The starting design was a 126-residue nanobody that sat against loops and a few strand residues of the ElaA protein from Psychrobacillus, using all three of its CDRs.

Target sequence: MVTELLKFQEFSIERLYEVLKLRVDVFVIEQNCAYPELDAFDQYAMHLLFIEQDEVIAYSRIFPPGEMYEECTIGRVIVKEKARGKGLAKQLMQKSIDEAERLWGVDRIKICAQSHLENLYSSLGFECTSDEFLEDGIPHIYMIRKKHSN

Starting nanobody: QVQLQESGGGLVQAGGSLRLSCAASGGTDHIEVMAWFRQAPGKAREFAAGIRVRSGRTDYEDSVKGRFTISRDNAKNTMYLQMNSLKPEDTAVYYCAASHRLGGPFAFIERIKDYWGKGTQVTVSS

Computed backbone of the complex, before any changes:
């Protein structure tokens, strides 16, 4: 498995299309949730890809502090269906956290998480900071992870 | 849902001043940015001024810099636009907008369009 971290401008056209298709297939089609999934933020993000045999099998989108929130944020977390059940979601999030810390020295990360994934994100040190709310008809919570001291 | 209500519009002579208010109510706890947009007759709606709720950072469209001042009272969940040295070309419907996400440069807040007020008319006579 190969890990790549790309700026928007570093994508090949083919890889960009693959990632955007994967996001629409998961967040719009699989979740049966019609919304503008391409939200014009991709140009300002880092894109983390897990690649196996030249295929993107997991993906996340990572923003520096001050771009989407005052905090750094991670979103669009995907593990391709054929790769699910192998702990890759936790590995992807941990790698996302590590890269954000390496790139920007962040001390906190804010996410807008689907409520049903709260236990996954809690296992990575995220704590819920809001009541549940609907985003495009899907229950969400905000969570924050603070960099822990040694 | 966040609800936004503008007030303070009206008729004013050129060179005069007005202060617009935008009261936010509902689920306001996670608003990251608030802004004023304006729409002159026969023109597209355009950004005028914006404020990041948590940092207090502000930005202004070039034609209003030095004349308009955006501010926010966090305790009242109310944003203000102090408009000084008004010109006839400032005549427009002024809309309050808010978002749960920053939009990069304030000019791109329209991409996030979470909540809008109904607008308040400002008319500047010569």
């Amino acid at each position: 498995m190969v890990t790549e971290l790309l700026k928007f401008q570093e994508f090949s056209i083919e890889r960009l299309y693959e990632v955007l298709k994967l996001r629409v297939d998961v967040f719009v089609i699989e979740q049966n949730c019609a919304y503008p999934e391409l939200d014009a933020f991709d140009q300002y993000a880092m894109h983390l890809l897990f690649i196996e045999q030249d295929e993107v099998i997991a993906y996340s989108r990572i923003f520096p502090p001050g771009e989407m929130y005052e905090e750094c944020t991670i979103g669009r977390v995907i593990v391709k269906e054929k790769a699910r059940g192998k702990g890759l979601a936790k590995q992807l999030m941990q790698k996302s956290i590590d890269e954000a810390e390496r790139l920007w020295g962040v001390d906190r990360i804010k996410i807008c998480a689907q409520s049903h994934l709260e236990n996954l994100y809690s296992s990575l040190g995220f704590e819920c900071t809001s009541d549940e709310f609907l985003e495009d008809g899907i229950p969400h919570i905000y969570m924050i992870r603070k960099k822990h001291s040694n | 849902q966040v609800q936004l209500q503008e007030s303070g519009g009206g008729l004013v002579q050129a060179g005069g001043s007005l202060r617009l208010s935008c009261a936010a109510s509902g689920g306001t706890d996670h608003i990251e940015v608030m802004a004023w947009f304006r729409q002159a007759p026969g023109k597209a709606r355009e950004f005028a001024a914006g404020i990041r709720v948590r940092s207090g950072r502000t930005d202004y469209e070039d034609s209003v810099k030095g004349r308009f001042t955006i501010s926010r009272d966090n305790a009242k969940n109310t944003m203000y636009l102090q408009m000084n040295s008004l010109k006839p070309e400032d005549t427009a419907v002024y809309y309050c907008a808010a978002s749960h996400r920053l939009g990069g440069p304030f000019a791109f807040i329209e991409r996030i369009k979470d909540y809008w007020g109904k607008g308040t008319q400002v008319t500047v006579s010569s």

Every structure here was predicted, and every verdict on binding was computed from those models rather than measured. Residues are numbered sequentially along each chain, without an antibody numbering scheme.

In CDR3, L102 lay against target G66, M68 and Y69 and shared a backbone hydrogen bond with M68. Binder R101 also leaned on M68 and Y69 while forming a salt bridge with target D39. Binder R111 hydrogen-bonded to the backbone of target A40, and binder I112 rested on target F41. In CDR1, H30 met target Y142, and E32 paired with target K110. In CDR2, R54 paired with target E71. Each step mutated the incumbent, the best design so far, and was compared with it.

Step 1, R52→Y + H100→Y, was predicted to diminish binding sharply. Binder R52 had only grazed target G66 and E70, and binder H100 had grazed target Y69 and Y142. The variant could not be placed reliably on the target. The bulky rings may have lacked room, but such faint original contacts did not explain the loss.

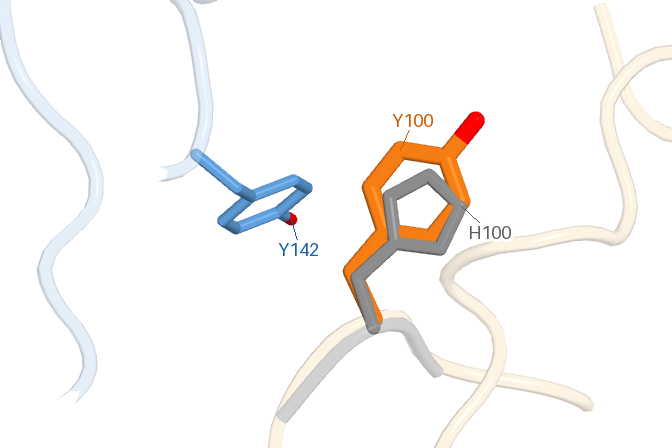
H100→Y near target Y142, with the variant laid onto the earlier pose, the old side chain in gray, the new one in orange and the target in blue. Only one of the repeated predictions is pictured each time, with dashes for its possible hydrogen bonds; the text goes by what most predictions agree on, which may be fewer bonds.

With R54→S + H100→L + I112→T in step 2, predicted affinity decreased greatly. No dependable bound arrangement emerged. Serine could not replace the salt bridge from binder R54 to target E71, and threonine offered target F41 less nonpolar surface than isoleucine had. Either could have mattered, though the three mutations were not separated.

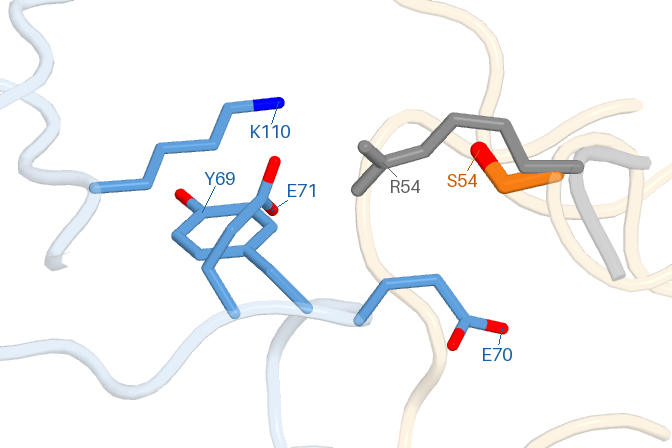
R54→S beside target Y69, E70, E71 and K110.

Step 3 introduced L102→Y + G104→N + R111→D and was predicted to bind far worse. The model failed to settle on a binding mode. Tyrosine may have fitted poorly where leucine had met target G66, M68 and Y69, while aspartate replaced the arginine that had bonded to the backbone of target A40. Binder G104 had merely brushed target E67.

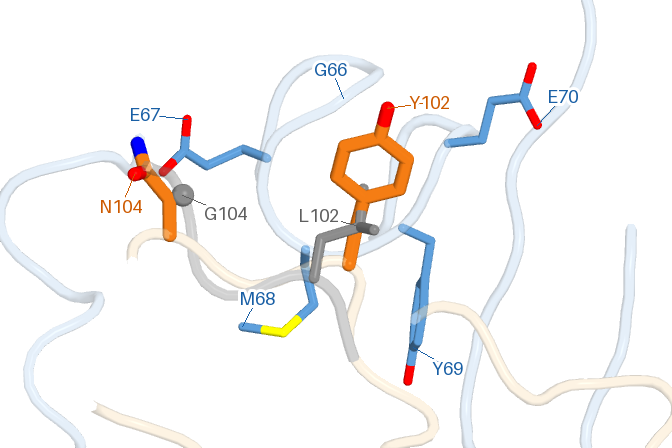
L102→Y + G104→N along the target loop from G66 to E70.

Step 4, S55→T + R101→V + F106→Y, was predicted to boost binding. Binder V101 gave up the salt bridge to target D39 but kept contact with M68 and Y69 and added F41, a nonpolar setting that plausibly suited valine. Binder T55 pressed against target E70, which serine had hardly reached, and binder R52 gained a salt bridge to the same glutamate. Binder Y106, like the phenylalanine before it, had no consistent contact at this stage. All three mutations were carried forward, with the credit undivided.

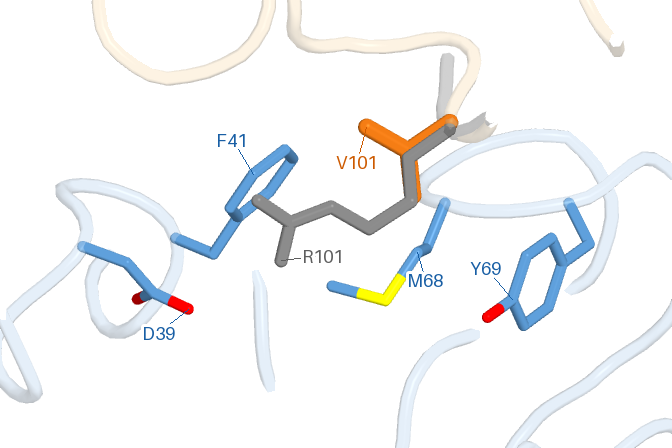
R101→V among target D39, F41, M68 and Y69.

After H100→L + K113→M in step 5, predicted affinity increased, and both mutations joined the incumbent. Binder position 100 still only skimmed target Y69 and Y142, and position 113 had no regular partner before or after. The gains appeared elsewhere. Binder H30 lost contact with target S130 but formed hydrogen bonds to target K110 and the backbone of T129, and binder G104 made a backbone hydrogen bond with target E67. The mutations may have acted indirectly, by changing how the loops sat.

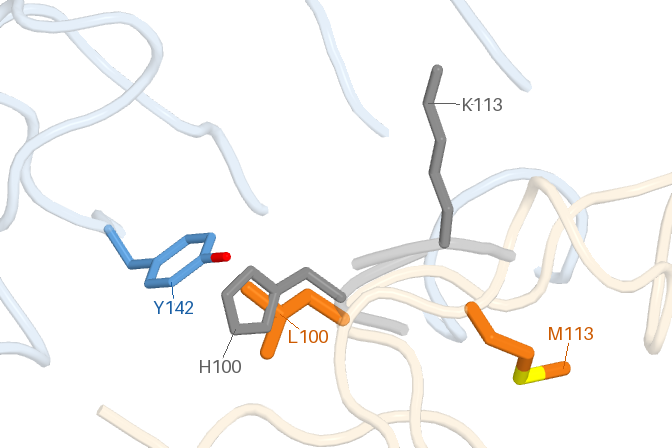
H100→L + K113→M, shown with target Y142.

Step 6 made V33→A + I109→R, and this variant was predicted to bind better, becoming the incumbent. Neither binder position touched the target consistently, with either side chain. An effect on loop shape or overall charge was possible, but the contacts offered no explanation.

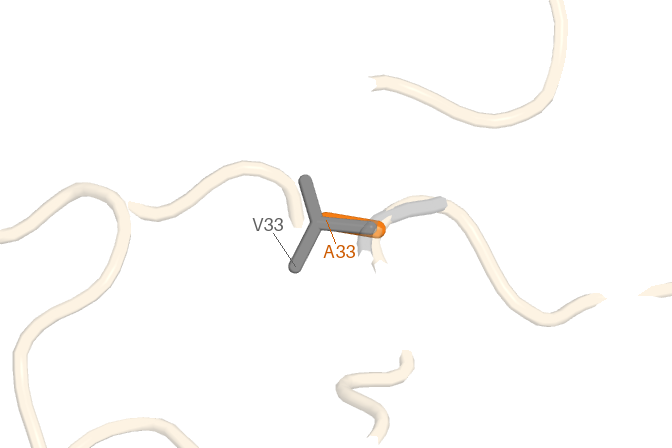
V33→A, with no target residue near enough to be drawn.

In step 7, R54→N + L102→I was predicted to diminish binding. Binder I102 kept leucine's contacts with target G66, M68, Y69 and E70, including the backbone bond. Binder N54, however, lost the salt bridge to target E71 and scarcely reached E70. That made the missing arginine the likelier cause, although a cost from isoleucine's different branching could not be excluded. A new hydrogen bond from binder E32 to the backbone of target E70 did not compensate.

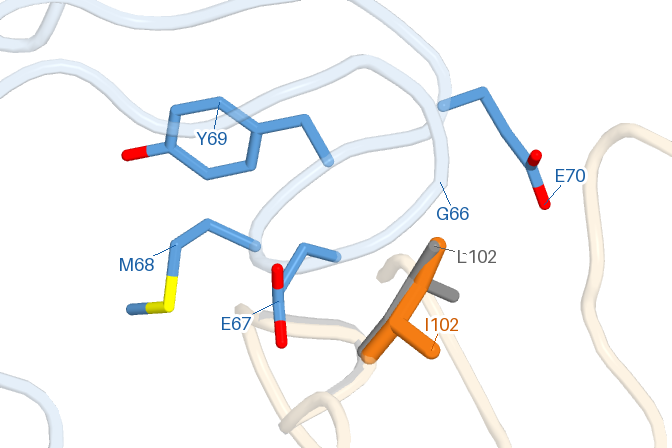
L102→I beside target G66, E67, M68, Y69 and E70.

L102→E + G104→P, in step 8, brought a steep decrease in predicted affinity. The variant had no trustworthy placement, so any explanation rested on the incumbent. Glutamate would have put a negative charge on a largely nonpolar patch flanked by target E67 and E70. Proline, with its constrained backbone and missing amide hydrogen, may have disrupted the bond between binder G104 and target E67.

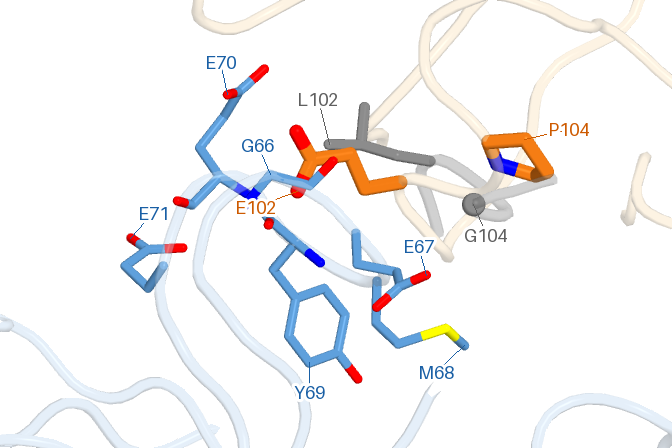
L102→E + G104→P laid onto the earlier pose, along target residues G66 to E71.

Step 9, E32→S + L102→R, was predicted to bind much worse. Its position on the target was left uncertain. Serine removed the charge with which binder E32 had paired with target K110, along with much of the side chain that had lain on Y69. Arginine might have seemed suited to an acidic loop, but leucine's role there had probably been to cover target M68 and Y69.

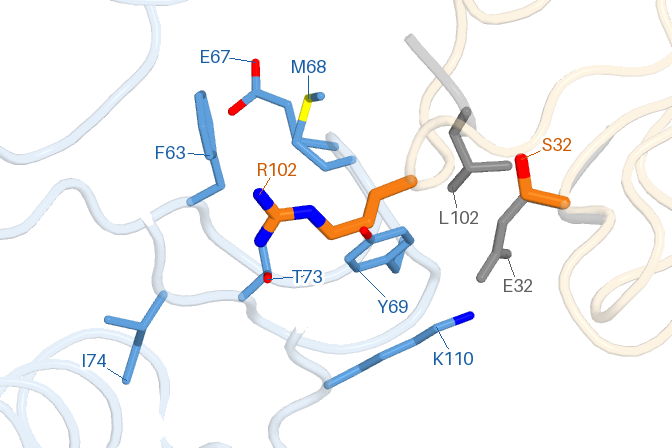
E32→S + L102→R laid onto the earlier pose, with target residues including E67, M68, Y69 and K110.

For H30→Q + P105→S + R111→N in step 10, predicted affinity decreased sharply. Binder Q30 kept the hydrogen bond to target K110 and the contact with Y142, but lost histidine's hold on T129 and S130. Binder S105 still met target Y44, as proline had. Binder R111 had by now been bonding to the backbone of target D39, and the shorter asparagine lost that link. Renewed contact between binder I112 and target F41 apparently could not offset these losses.

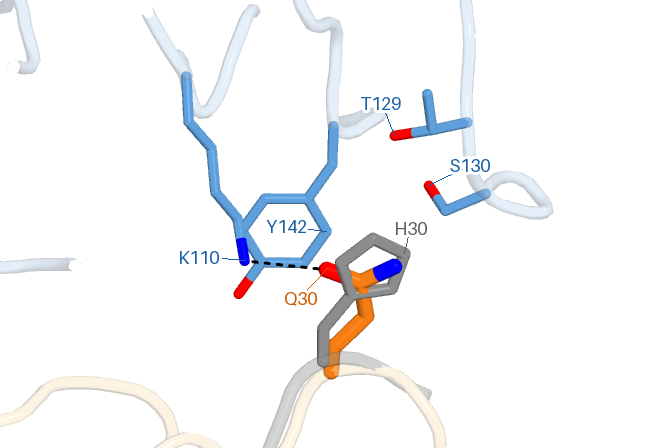
H30→Q with target K110, T129, S130 and Y142.

Step 11 combined E32→I + G104→S + Y106→K and was predicted to diminish binding severely. No reliable complex was obtained. In the incumbent, binder Y106 had come to rest on target A40, F41 and Y44, with a hydrogen bond to the A40 backbone, and lysine was probably a poor match for that aromatic patch. Isoleucine also ruled out the salt bridge to target K110, and serine may have restricted the backbone beside target E67.

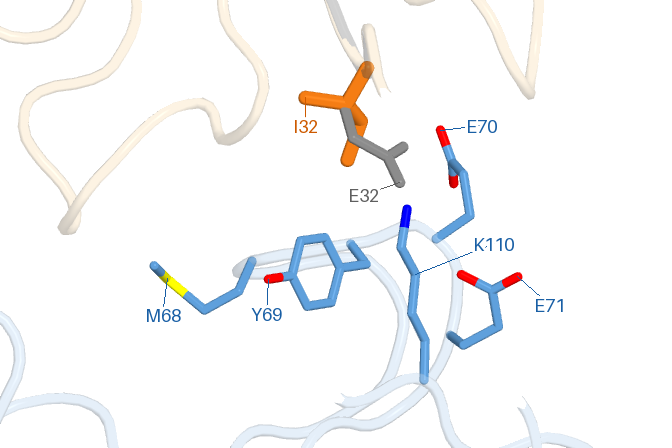
E32→I laid onto the earlier pose, near target M68, Y69, E70, E71 and K110.

The step 12 variant, T55→N + L102→Q, was predicted to bind far worse. Binder Q102 retained the backbone bond to target M68 but lost leucine's close fit along the loop. Binder N55 made only glancing contact with target E70, and the salt bridge from binder R52 to E70 disappeared. The backbone bond seemed insufficient without the side-chain contacts around it.

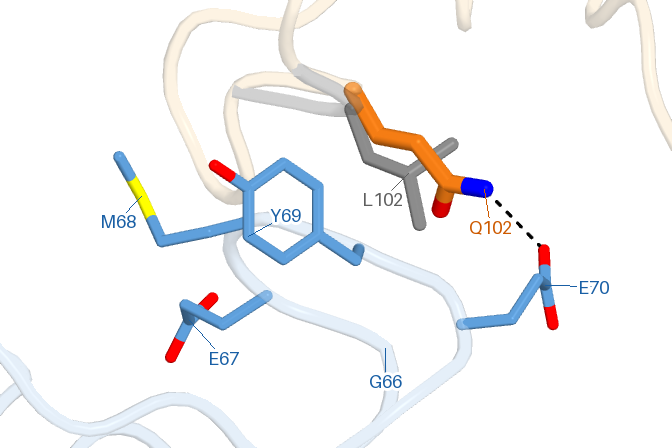
L102→Q against the target loop from G66 to E70.

Step 13 tried L100→I + P105→W + R111→L, and predicted affinity decreased by a wide margin. Binder I100 remained peripheral, and W105 met target Y44 without finding new partners for its larger ring. Binder L111 could not supply arginine's hydrogen bond to target D39. Binder H30 also lost its bonds to target K110 and T129, suggesting that changes in CDR3 could unseat CDR1.

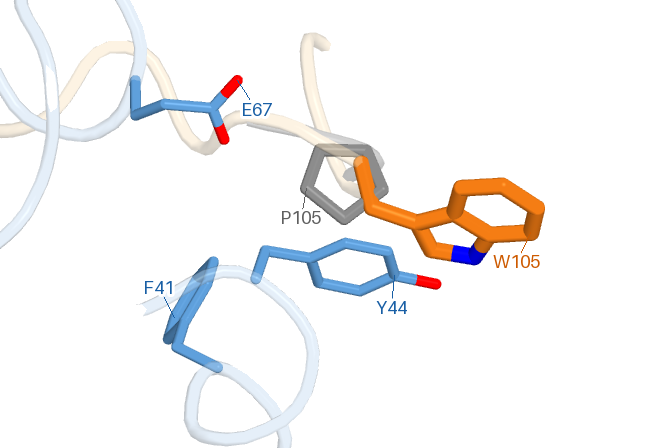
P105→W near target F41, Y44 and E67.

In step 14, G104→Q + Y106→W was predicted to diminish binding greatly. Binder Q104 lost the backbone bond to target E67 and only brushed its surroundings. Binder W106 lost tyrosine's hydrogen bond and its seat on target A40 and F41, keeping just a light touch on Y44. The two larger residues may have kept CDR3 from lying close to the surface.

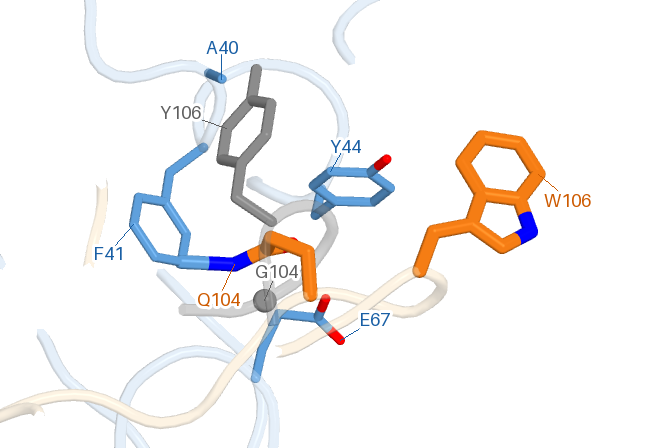
G104→Q + Y106→W with target A40, F41, Y44 and E67, the old binder laid onto the new pose.

Step 15, G103→R + R111→L, was predicted to bind much worse. Binder R103 preserved glycine's backbone bond to target E67, reached A40, F41 and Y44, and hydrogen-bonded to the A40 backbone. Binder I112 also regained target F41. Against this, the bond from binder position 111 to target D39 vanished, as did those from binder H30 to target K110 and T129. The added contacts were apparently worth less than those lost.

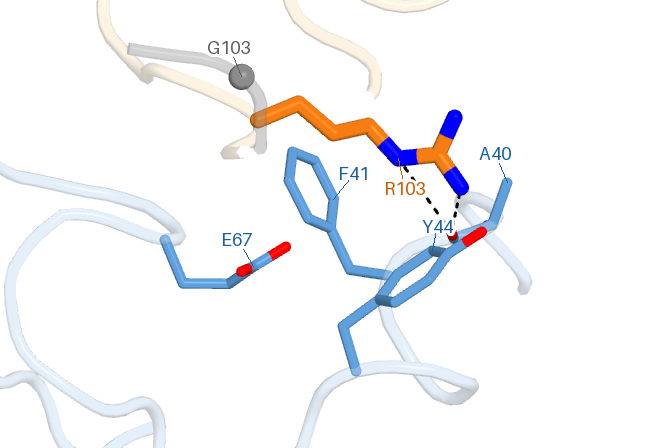
G103→R among target A40, F41, Y44 and E67.

V101→K + Y106→F, in step 16, left predicted affinity essentially unchanged, and the incumbent stayed. Binder K101 kept contact with target M68 but not Y69. Binder F106 still covered target A40 and F41, without the hydrogen bond or the Y44 contact. Unless the two mutations offset each other, neither the valine nor the tyrosine hydroxyl was essential.

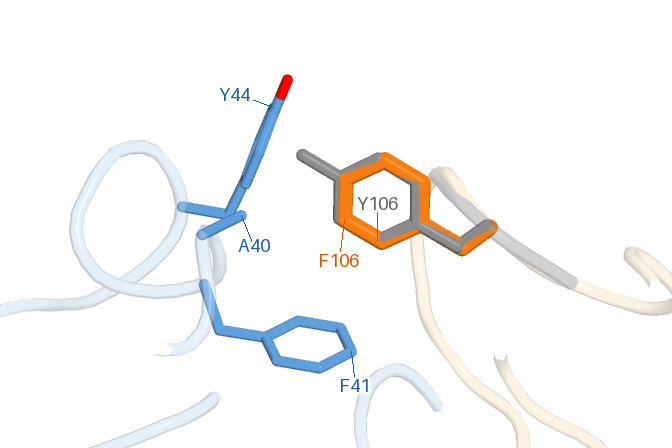
Y106→F beside target A40, F41 and Y44.

With L100→N + L102→T + G104→W in step 17, predicted affinity decreased steeply. Binder T102 added hydrogen bonds to the backbone of target G66 and E67, but stayed snug only against Y69. Binder W104 leaned on target E67 in place of glycine's backbone bond, while binder N100 remained marginal. Binder R52 gained a bond to target G66 and binder I112 met target F41, but binder H30 lost its bond to target K110 and its packing on T129. The new polar contacts probably could not replace the original fit.

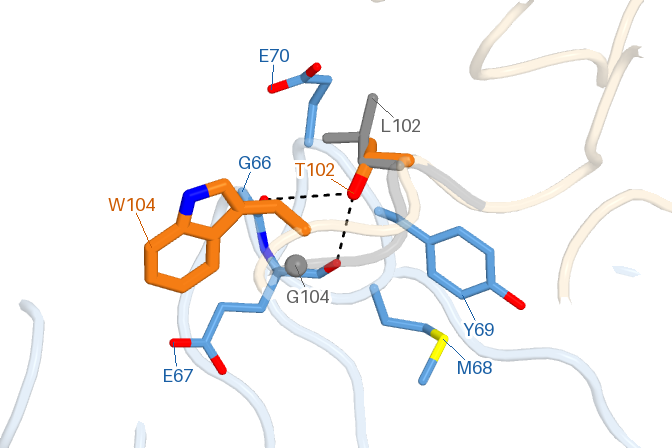
L102→T + G104→W along target G66, E67, M68, Y69 and E70.

The best design overall was the incumbent from step 6, carrying V33→A + S55→T + H100→L + R101→V + F106→Y + I109→R + K113→M. It was predicted to bind far better than the start, and its interface was modelled with confidence.

Final nanobody: QVQLQESGGGLVQAGGSLRLSCAASGGTDHIEAMAWFRQAPGKAREFAAGIRVRTGRTDYEDSVKGRFTISRDNAKNTMYLQMNSLKPEDTAVYYCAASLVLGGPYAFRERIMDYWGKGTQVTVSS

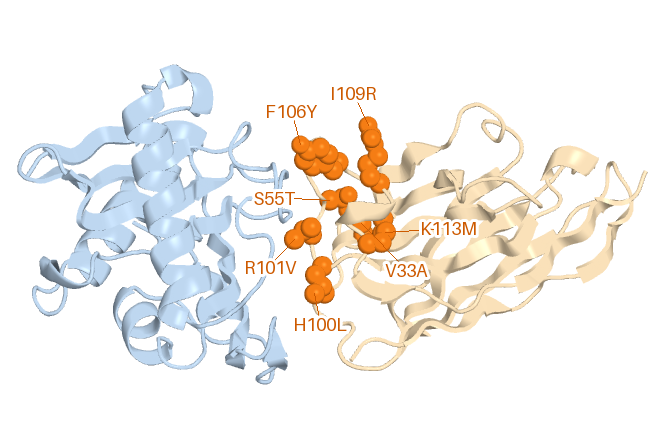
The whole final complex, with the target in pale blue, the binder in pale orange and the side chains that differ from the start as orange spheres.

The predictions favored a CDR3 lying close along the target loop from G66 to E70, with leucine at binder position 102 and glycines at 103 and 104 bonding to the backbone of target E67. Beside these, binder P105 met target Y44, and tyrosine or phenylalanine at 106 covered target A40 and F41. Valine at binder position 101 suited target M68 and Y69, though lysine appeared tolerable.

Around that center, the favored designs kept specific polar partners: binder H30 with target K110 and T129, binder E32 with target K110, binder R52 and T55 with target E70, binder R54 with target E71, and binder R111 with the backbone of target D39. The predictions disfavored variants with polar, charged or aromatic replacements for binder L102, any substitute tried for G103 or G104, tryptophan at 105 or 106, or the loss of those three arginines. Because every step changed several residues, these preferences were inferred from combinations rather than from any mutation alone.